# Designing a minibinder for a CBS domain-containing protein from Oceanospirillaceae

Target sequence: MKVSDLMTPNVETVKMDTLLSDIWKIFKQHRFHHLPVVDEHNKLIGMISDRDVLYHISPRVESGNATVAEIEVLRKPAHQFMSRGPLTVYPNTSAARALRTIIEQSVSCLPVVDDEKNLLGILTWRDVIKFVLRRVEGGDASANEHDPSEGSVEPVQAGD

Starting binder: MKKIEKEFRKLERLYRKAFRKKKNEKVKRELERLALQFLIAYDNDDEEAMDEIIKRFLKFLRKL

Folding the sequences together gives this model.
Amino acid sequence: MKVSDLMTPNVETVKMDTLLSDIWKIFKQHRFHHLPVVDEHNKLIGMISDRDVLYHISPRVESGNATVAEIEVLRKPAHQFMSRGPLTVYPNTSAARALRTIIEQSVSCLPVVDDEKNLLGILTWRDVIKFVLRRVEGGDASANEHDPSEGSVEPVQAGD
Amino acid sequence: MKKIEKEFRKLERLYRKAFRKKKNEKVKRELERLALQFLIAYDNDDEEAMDEIIKRFLKFLRKL
């Protein structure tokens, strides 16, 4: 199982000069929690999480009690608050190795890049769990099949 | 058809809560461990381990 087999391709991205207010709107409108930051050539240069946004935005902004300084934070461009040098994986990286990295490094996702840093997609533990649960397609708690299209194709020989 | 999407959305919601709140940290760690064990079993062609891990996934989801 390789990263390319599980990853989400064609992910939404932002540019380094995209404002915090626009990024906040994107996170409110969508269910994803991370936005890759890319340059004009689709090269990965950073990552922004919904937590990064919430850390910078005072609760008073939404309640209407924000100071001028707190409102001005909304005009900050992505490059001023993005995480630089994010951990990445290649499309041919083992999916198990990639998931272990997510767990051990306490990250929520891994951008997938080629040798030239072109962004190809994002891998999350959610992509892995979706794969696990699809093995039981059309079934109940009994997950006796490895292929959701066929229930009992061949017995598996014991071995590693 | 079995609605795997319903169980997946429940799992996704619980995972995000565990990432945000300490109370759900045990749920997050167990799901991550089971997912990793499943990928390892898949790479080793260990069908019995895969089936056991899936049973644990579904049992865990029902308790939530």

Nothing here is measured in a lab: every structure and every outcome is a computed prediction.

## Trial 1: Arg16→His + Arg20→Glu + Asp51→Ile

Q: Would dropping this variant mean missing a better binder?

A: No, predicted binding falls sharply, and the starting design remains the running best. In helix 1, binder Arg16 hydrogen-bonds to target His33 and Arg20 pairs with target Asp50; in helix 3, binder Asp51 pairs with target Arg135. The variant cannot be placed reliably, but losing both salt bridges is a plausible cause.

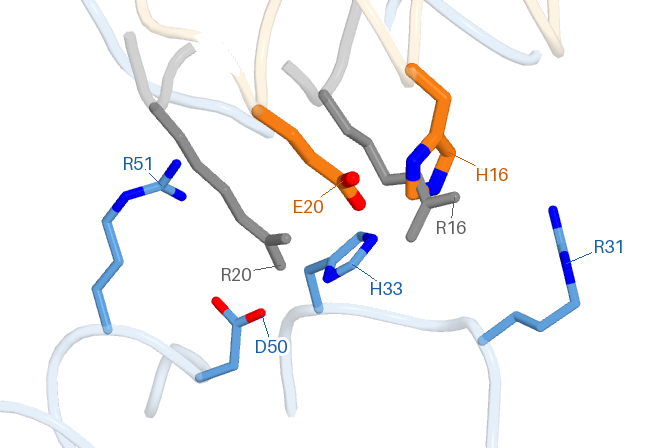
Arg16→His and Arg20→Glu, overlaid on the earlier pose near target His33 and Asp50, with old side chains gray, new ones orange and target residues blue. Dashes in these pictures mark polar contacts in a single prediction; the text goes by what most predictions agree on, which may be fewer bonds.

## Trial 2: Tyr15→Met

Q: Is this a gain or a loss for binding?

A: A clear predicted loss, so the change is discarded. Binder Tyr15, in helix 1, packs against and hydrogen-bonds to target Trp125. Methionine touches target Trp125 and Arg126 without that bond. The binder shifts, and its Phe8 leaves target Arg126 and Ile129. A flat ring probably braces against tryptophan better than a flexible chain does.

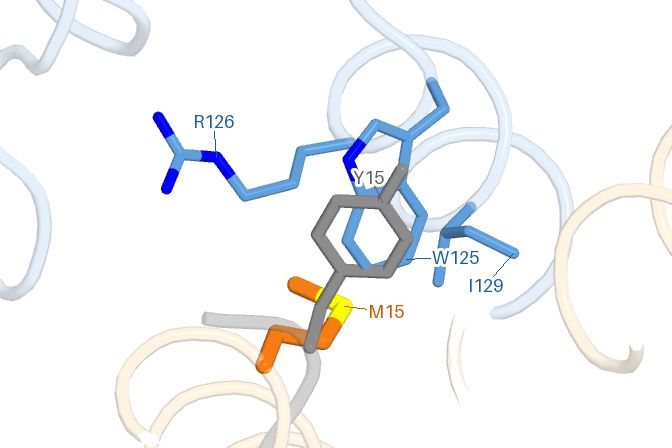
Tyr15→Met beside target Trp125, Arg126 and Ile129.

## Trial 3: Ile54→Thr

Q: Does this variant hold the target as well as before?

A: Yes, about as well in the prediction, and the running best stays. Binder Ile54, in helix 3, rests on target Arg135. As the binder shifts, threonine, also branched near the backbone, meets target Val136 instead, apparently an even trade.

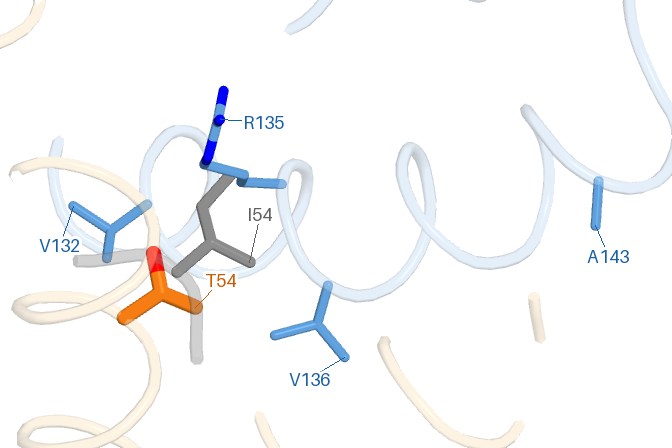
Ile54→Thr near target Val132, Arg135 and Val136.

## Trial 4: Ile54→Ala

Q: How does this change affect affinity?

A: Predicted affinity rises greatly, making this the running best. Alanine keeps the contact with target Arg135 while the binder repositions. Binder Phe57 and Leu58 reach target Leu133, and binder Arg9 pairs with target Glu150, though binder Leu11 and Leu36 lose contacts with target Ile129 and Ile103, respectively. Removing the branch likely lets helix 3 settle more snugly than isoleucine or threonine allows.

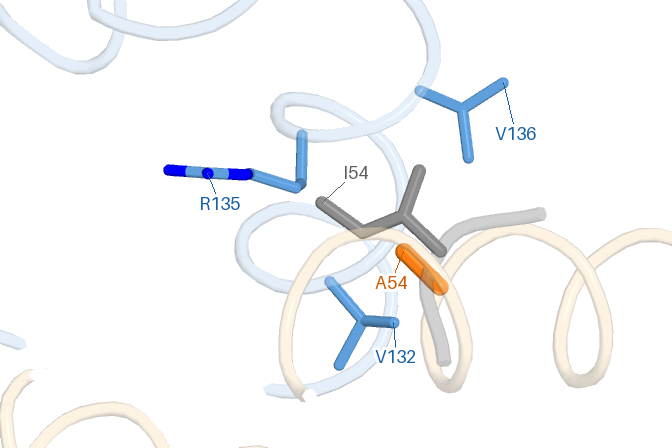
Ile54→Ala near target Val132, Arg135 and Val136, with the old binder overlaid on the new pose.

## Trial 5: Arg9→Ala + Tyr15→Phe + Arg16→His

Q: Would leaving out this variant cost us a better binder?

A: Yes, it is predicted to bind better, and all three helix 1 changes carry forward. Binder Ala9 gives up salt bridges to target Asp147 and Glu150. Binder Phe15 packs on target Trp125 and Ile129, as tyrosine does in the preceding design. Binder His16 stays against target His33 but loses the hydrogen bond to it and the contact with target Glu154. These contacts do not explain the gain.

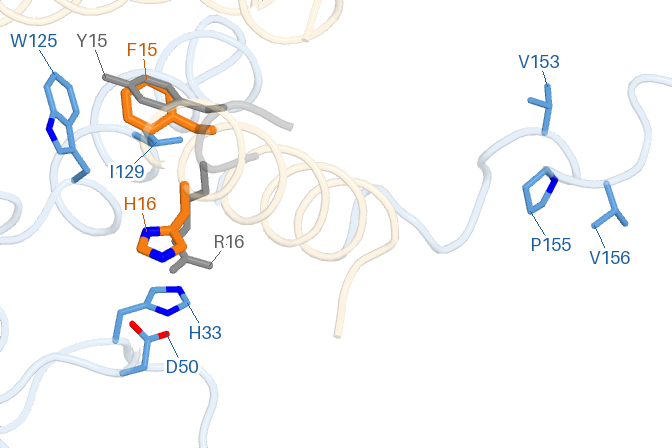
Arg16→His and Tyr15→Phe near target His33, Trp125 and Ile129.

## Trial 6: Lys3→Leu

Q: Does binding gain or lose here?

A: Seemingly neither; the prediction is a wash, and the change is not kept. Neither lysine nor leucine at this early helix 1 position makes lasting contact with the target.

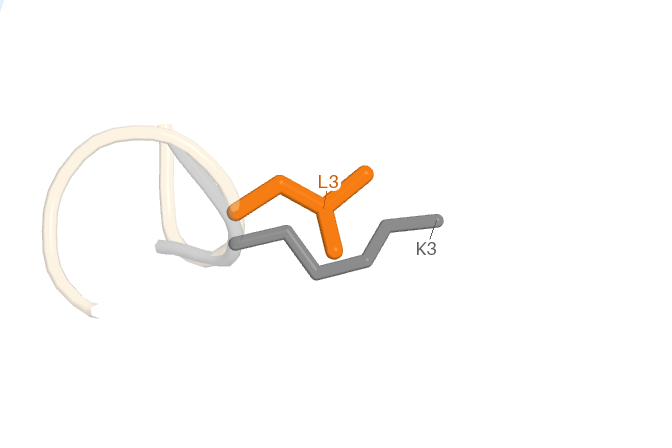
Lys3→Leu, with the old binder overlaid on the new pose and no target residue close enough to show.

## Trial 7: Lys2→Thr + Phe38→Tyr + Leu39→Ile

Q: Is the target still held as firmly?

A: No, the modelled hold is much weaker, and the running best stands. Binder Thr2, in the opening loop, loses lysine's contact with target Asp147. In helix 2, Tyr38 retains target Phe131, Val132 and Arg135, while Ile39 stays against target Ala95, Ala96, Leu99 and Phe131 but trades target Leu6 for Met1. The binder shifts, and its Glu47 and Ala54 let go of target Arg135. Isoleucine's branching may fit this hydrophobic pocket poorly, though no change is isolated.

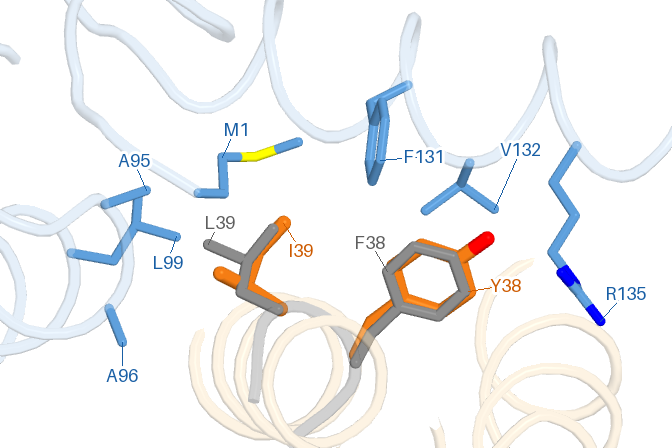
Leu39→Ile and Phe38→Tyr near target Ala95, Leu99, Phe131 and Arg135.

## Trial 8: Ala35→Arg + Phe38→His + Leu39→Phe

Q: What happens to affinity with these changes?

A: Computed affinity drops steeply, and the variant is set aside. In helix 2, binder Ala35 sits against target Trp125, Phe38 against target Phe131, Val132 and Arg135, and Leu39 in the pocket by target Leu99. No dependable pose emerges for the variant. Larger side chains at 35 and 39 may overcrowd this face.

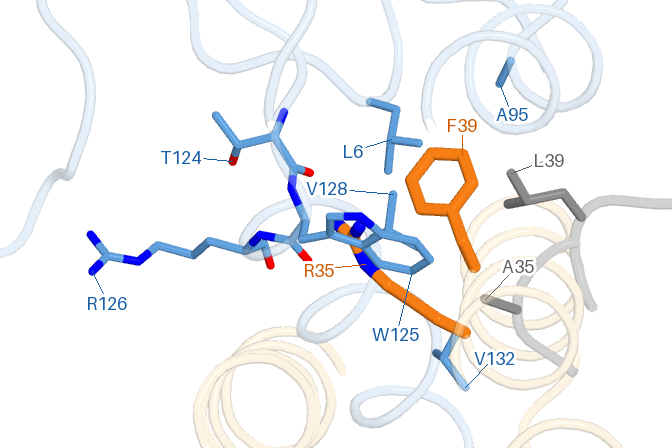
Leu39→Phe and Ala35→Arg, overlaid on the earlier pose near target Leu6, Ala95 and Trp125.

## Trial 9: Ile4→Ala

Q: Would skipping this variant mean overlooking a better binder?

A: No, predicted binding is about the same, and isoleucine stays. Binder Ile4, in helix 1, leans on target Glu137, which alanine only grazes. That contact between a hydrophobic side chain and a charged one seems to contribute little.

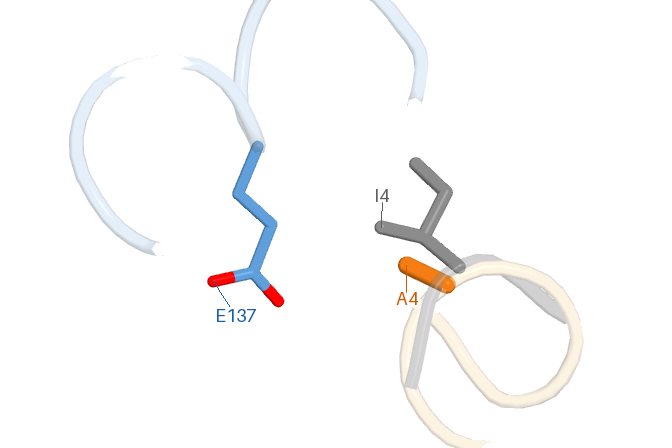
Ile4→Ala beside target Glu137, with the old binder overlaid on the new pose.

## Trial 10: Tyr42→Gly + Met50→Glu + Ala54→Phe

Q: Should this count as a gain or a loss?

A: A large predicted loss, so nothing carries forward. Binder Tyr42, in helix 2, covers target Met1 and Phe131; binder Met50 and Ala54, in helix 3, lie against target Arg135. The variant's placement is uncertain. Glycine removes a ring and tends to loosen helices, while phenylalanine adds bulk where alanine is favored; either could be responsible.

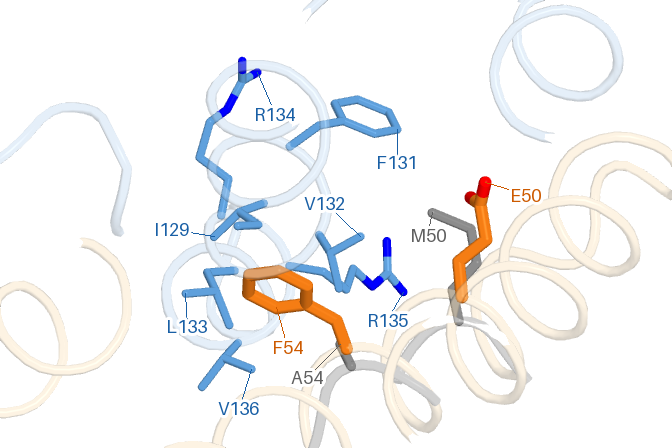
Ala54→Phe and Met50→Glu, overlaid on the earlier pose near target Val132, Arg135 and Val136.

## Trial 11: Asp51→Trp

Q: Does this variant keep its grip on the target?

A: No, the predicted grip is far weaker, and aspartate stays. Binder Asp51 forms a salt bridge with target Arg135, whereas tryptophan rests on target Val136. Binder Glu47 also loses its backbone hydrogen bond with target Arg135, and binder Ala54 loses its packing there. The negative charge appears to anchor this cluster, which may also help explain trial 1.

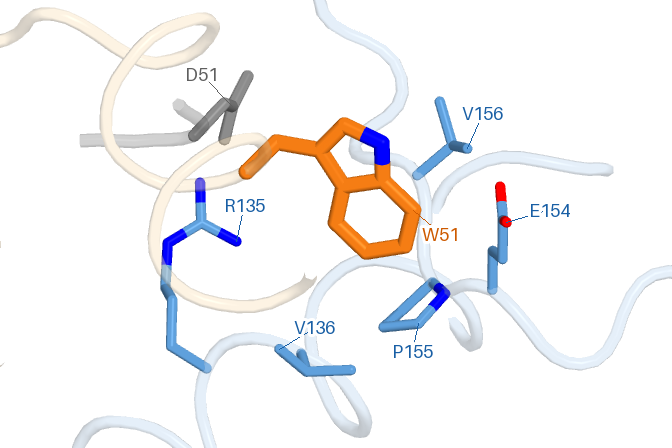
Asp51→Trp beside target Arg135 and Val136.

## Trial 12: Lys3→Leu + Glu12→Met + His16→Arg

Q: What is the effect on affinity?

A: Predicted affinity increases, and this becomes the running best. In helix 1, binder Leu3 still makes no lasting target contact. Binder Met12 gives up glutamate's salt bridge to target Arg126 but packs on both that residue and target Ile129. Binder Arg16 keeps the contact with target His33, despite nearing the like charge of target Arg126. Methionine's added hydrophobic packing is a plausible source of the gain, though it is never tested alone.

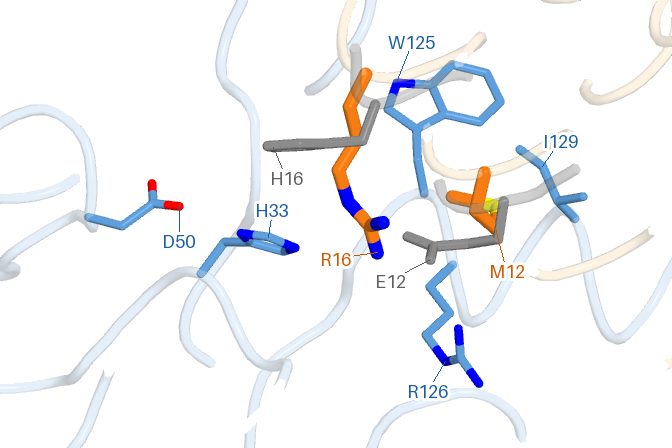
Glu12→Met and His16→Arg near target His33, Arg126 and Ile129.

## Trial 13: Lys2→Thr + Phe15→Met + Phe38→Tyr

Q: If we drop this variant, do we miss a better binder?

A: No, predicted binding declines, and the running best holds. Binder Thr2 adds a hydrogen bond to target Glu137, and Met15 and Tyr38 keep their predecessors' partners, but binder Phe19 leaves target Ser108. Together with trial 2, this suggests that target Trp125 prefers a ring at binder position 15.

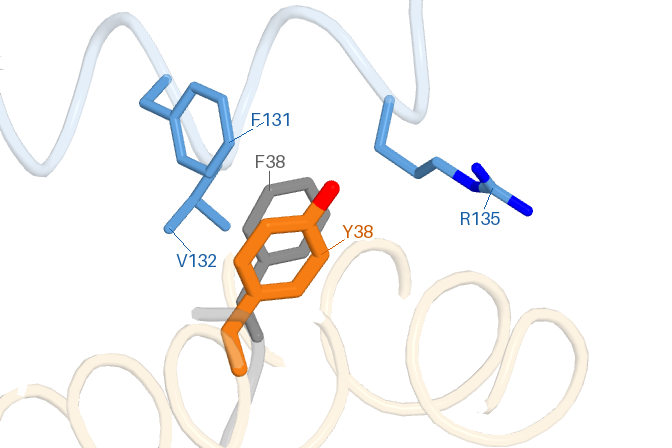
Phe38→Tyr against target Phe131, Val132 and Arg135.

## Trial 14: Ile4→Ala + Phe38→Tyr + Ile40→Glu

Q: Is this combination a gain or a loss?

A: Seemingly neither in the prediction, so it is not adopted. Binder Ala4 loses target Glu137, and Tyr38 keeps phenylalanine's contacts. In helix 2, Glu40 forms a salt bridge with target Arg100, which isoleucine only brushes. The binder shifts, its Leu36 reaching target Ile103 and its Phe19 leaving target Ser108. Tyr38 appears tolerable, making it a less likely culprit in trials 7 and 13.

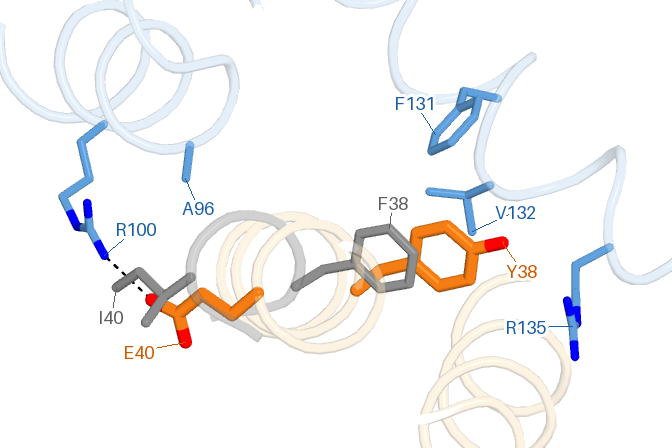
Phe38→Tyr and Ile40→Glu near target Arg100, Phe131 and Arg135.

## Trial 15: Glu7→Leu + Ile40→Glu + Phe60→Ala

Q: Does this variant hold on as well as the running best?

A: No, it is predicted to hold far less well and is discarded. Binder positions 7 (helix 1) and 60 (helix 3) have no lasting target contact before or after, and Glu40 forms no salt bridge this time. The contacts do not account for so large a loss; perhaps Phe60 supports the binder's own fold.

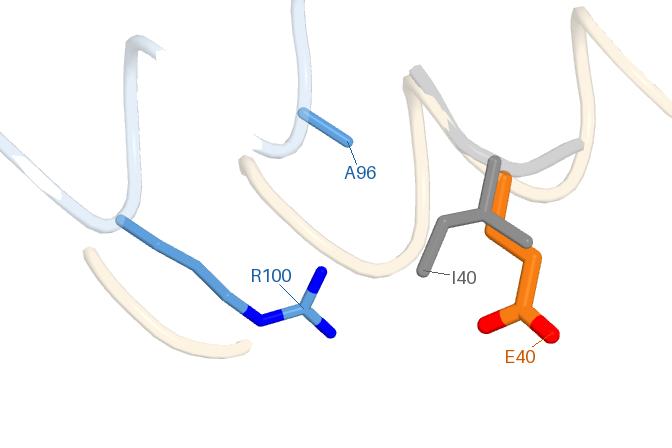
Ile40→Glu near target Ala96 and Arg100.

## Trial 16: Phe19→Val + Phe38→His + Met50→Gln

Q: How does affinity respond to these changes?

A: Predicted affinity shows no discernible difference, and the running best stays. Binder Val19, in helix 1, loses phenylalanine's contacts with target Val107 and Ser108. Binder His38 and Gln50 preserve the earlier packing, and each hydrogen-bonds to target Arg134. These gains and losses may cancel.

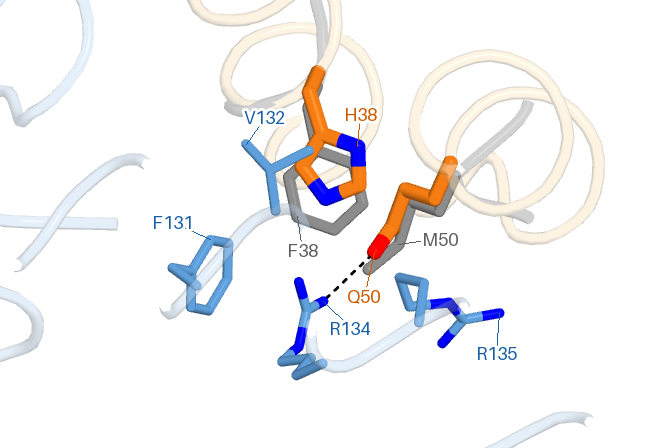
Phe38→His and Met50→Gln near target Phe131, Arg134 and Arg135.

## The overall best design

The best design comes from trial 12 and is predicted to bind far better than the start, with a confidently modelled interface. It carries Lys3→Leu + Arg9→Ala + Glu12→Met + Tyr15→Phe + Ile54→Ala.

Final binder: MKLIEKEFAKLMRLFRKAFRKKKNEKVKRELERLALQFLIAYDNDDEEAMDEIAKRFLKFLRKL

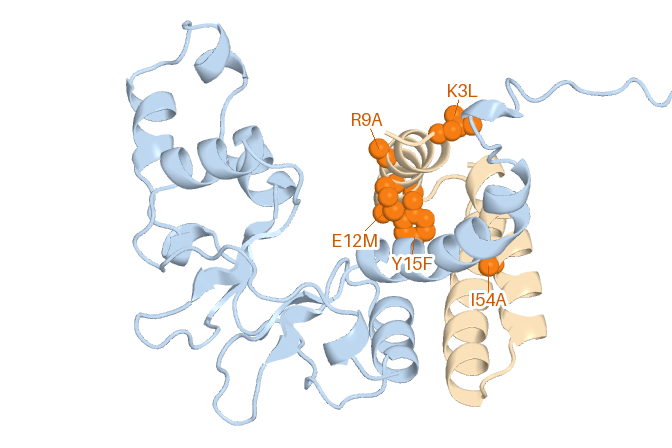
The final complex, with the target pale blue, the binder pale orange and side chains that differ from the start as orange spheres.

## What this target wants from a binder

The predictions favor hydrophobic packing along the target helix spanning Trp125 to Val136. Binder Phe8, Met12, Phe15 and Phe57 surround target Ile129, while binder Phe57 and Leu58 cover target Leu133. Position 15 does better with an aromatic ring than with methionine.

Around target Arg135, the predictions favor negative charge at binder position 51, supported by Glu47, and a small alanine at 54. In helix 2, binder Leu39 and Tyr42 pack beside target Phe131 and are best retained, although neither is changed alone. Position 38 seems to accept several kinds of ring, while positions 3 and 4 matter little.

The modelled results argue against replacing binder Asp51 with a hydrophobic residue and, less certainly, against adding bulk at 35, 39 or 54 or removing the rings at 42 and 60. Extra salt bridges at 9, 12 or 40 appear dispensable.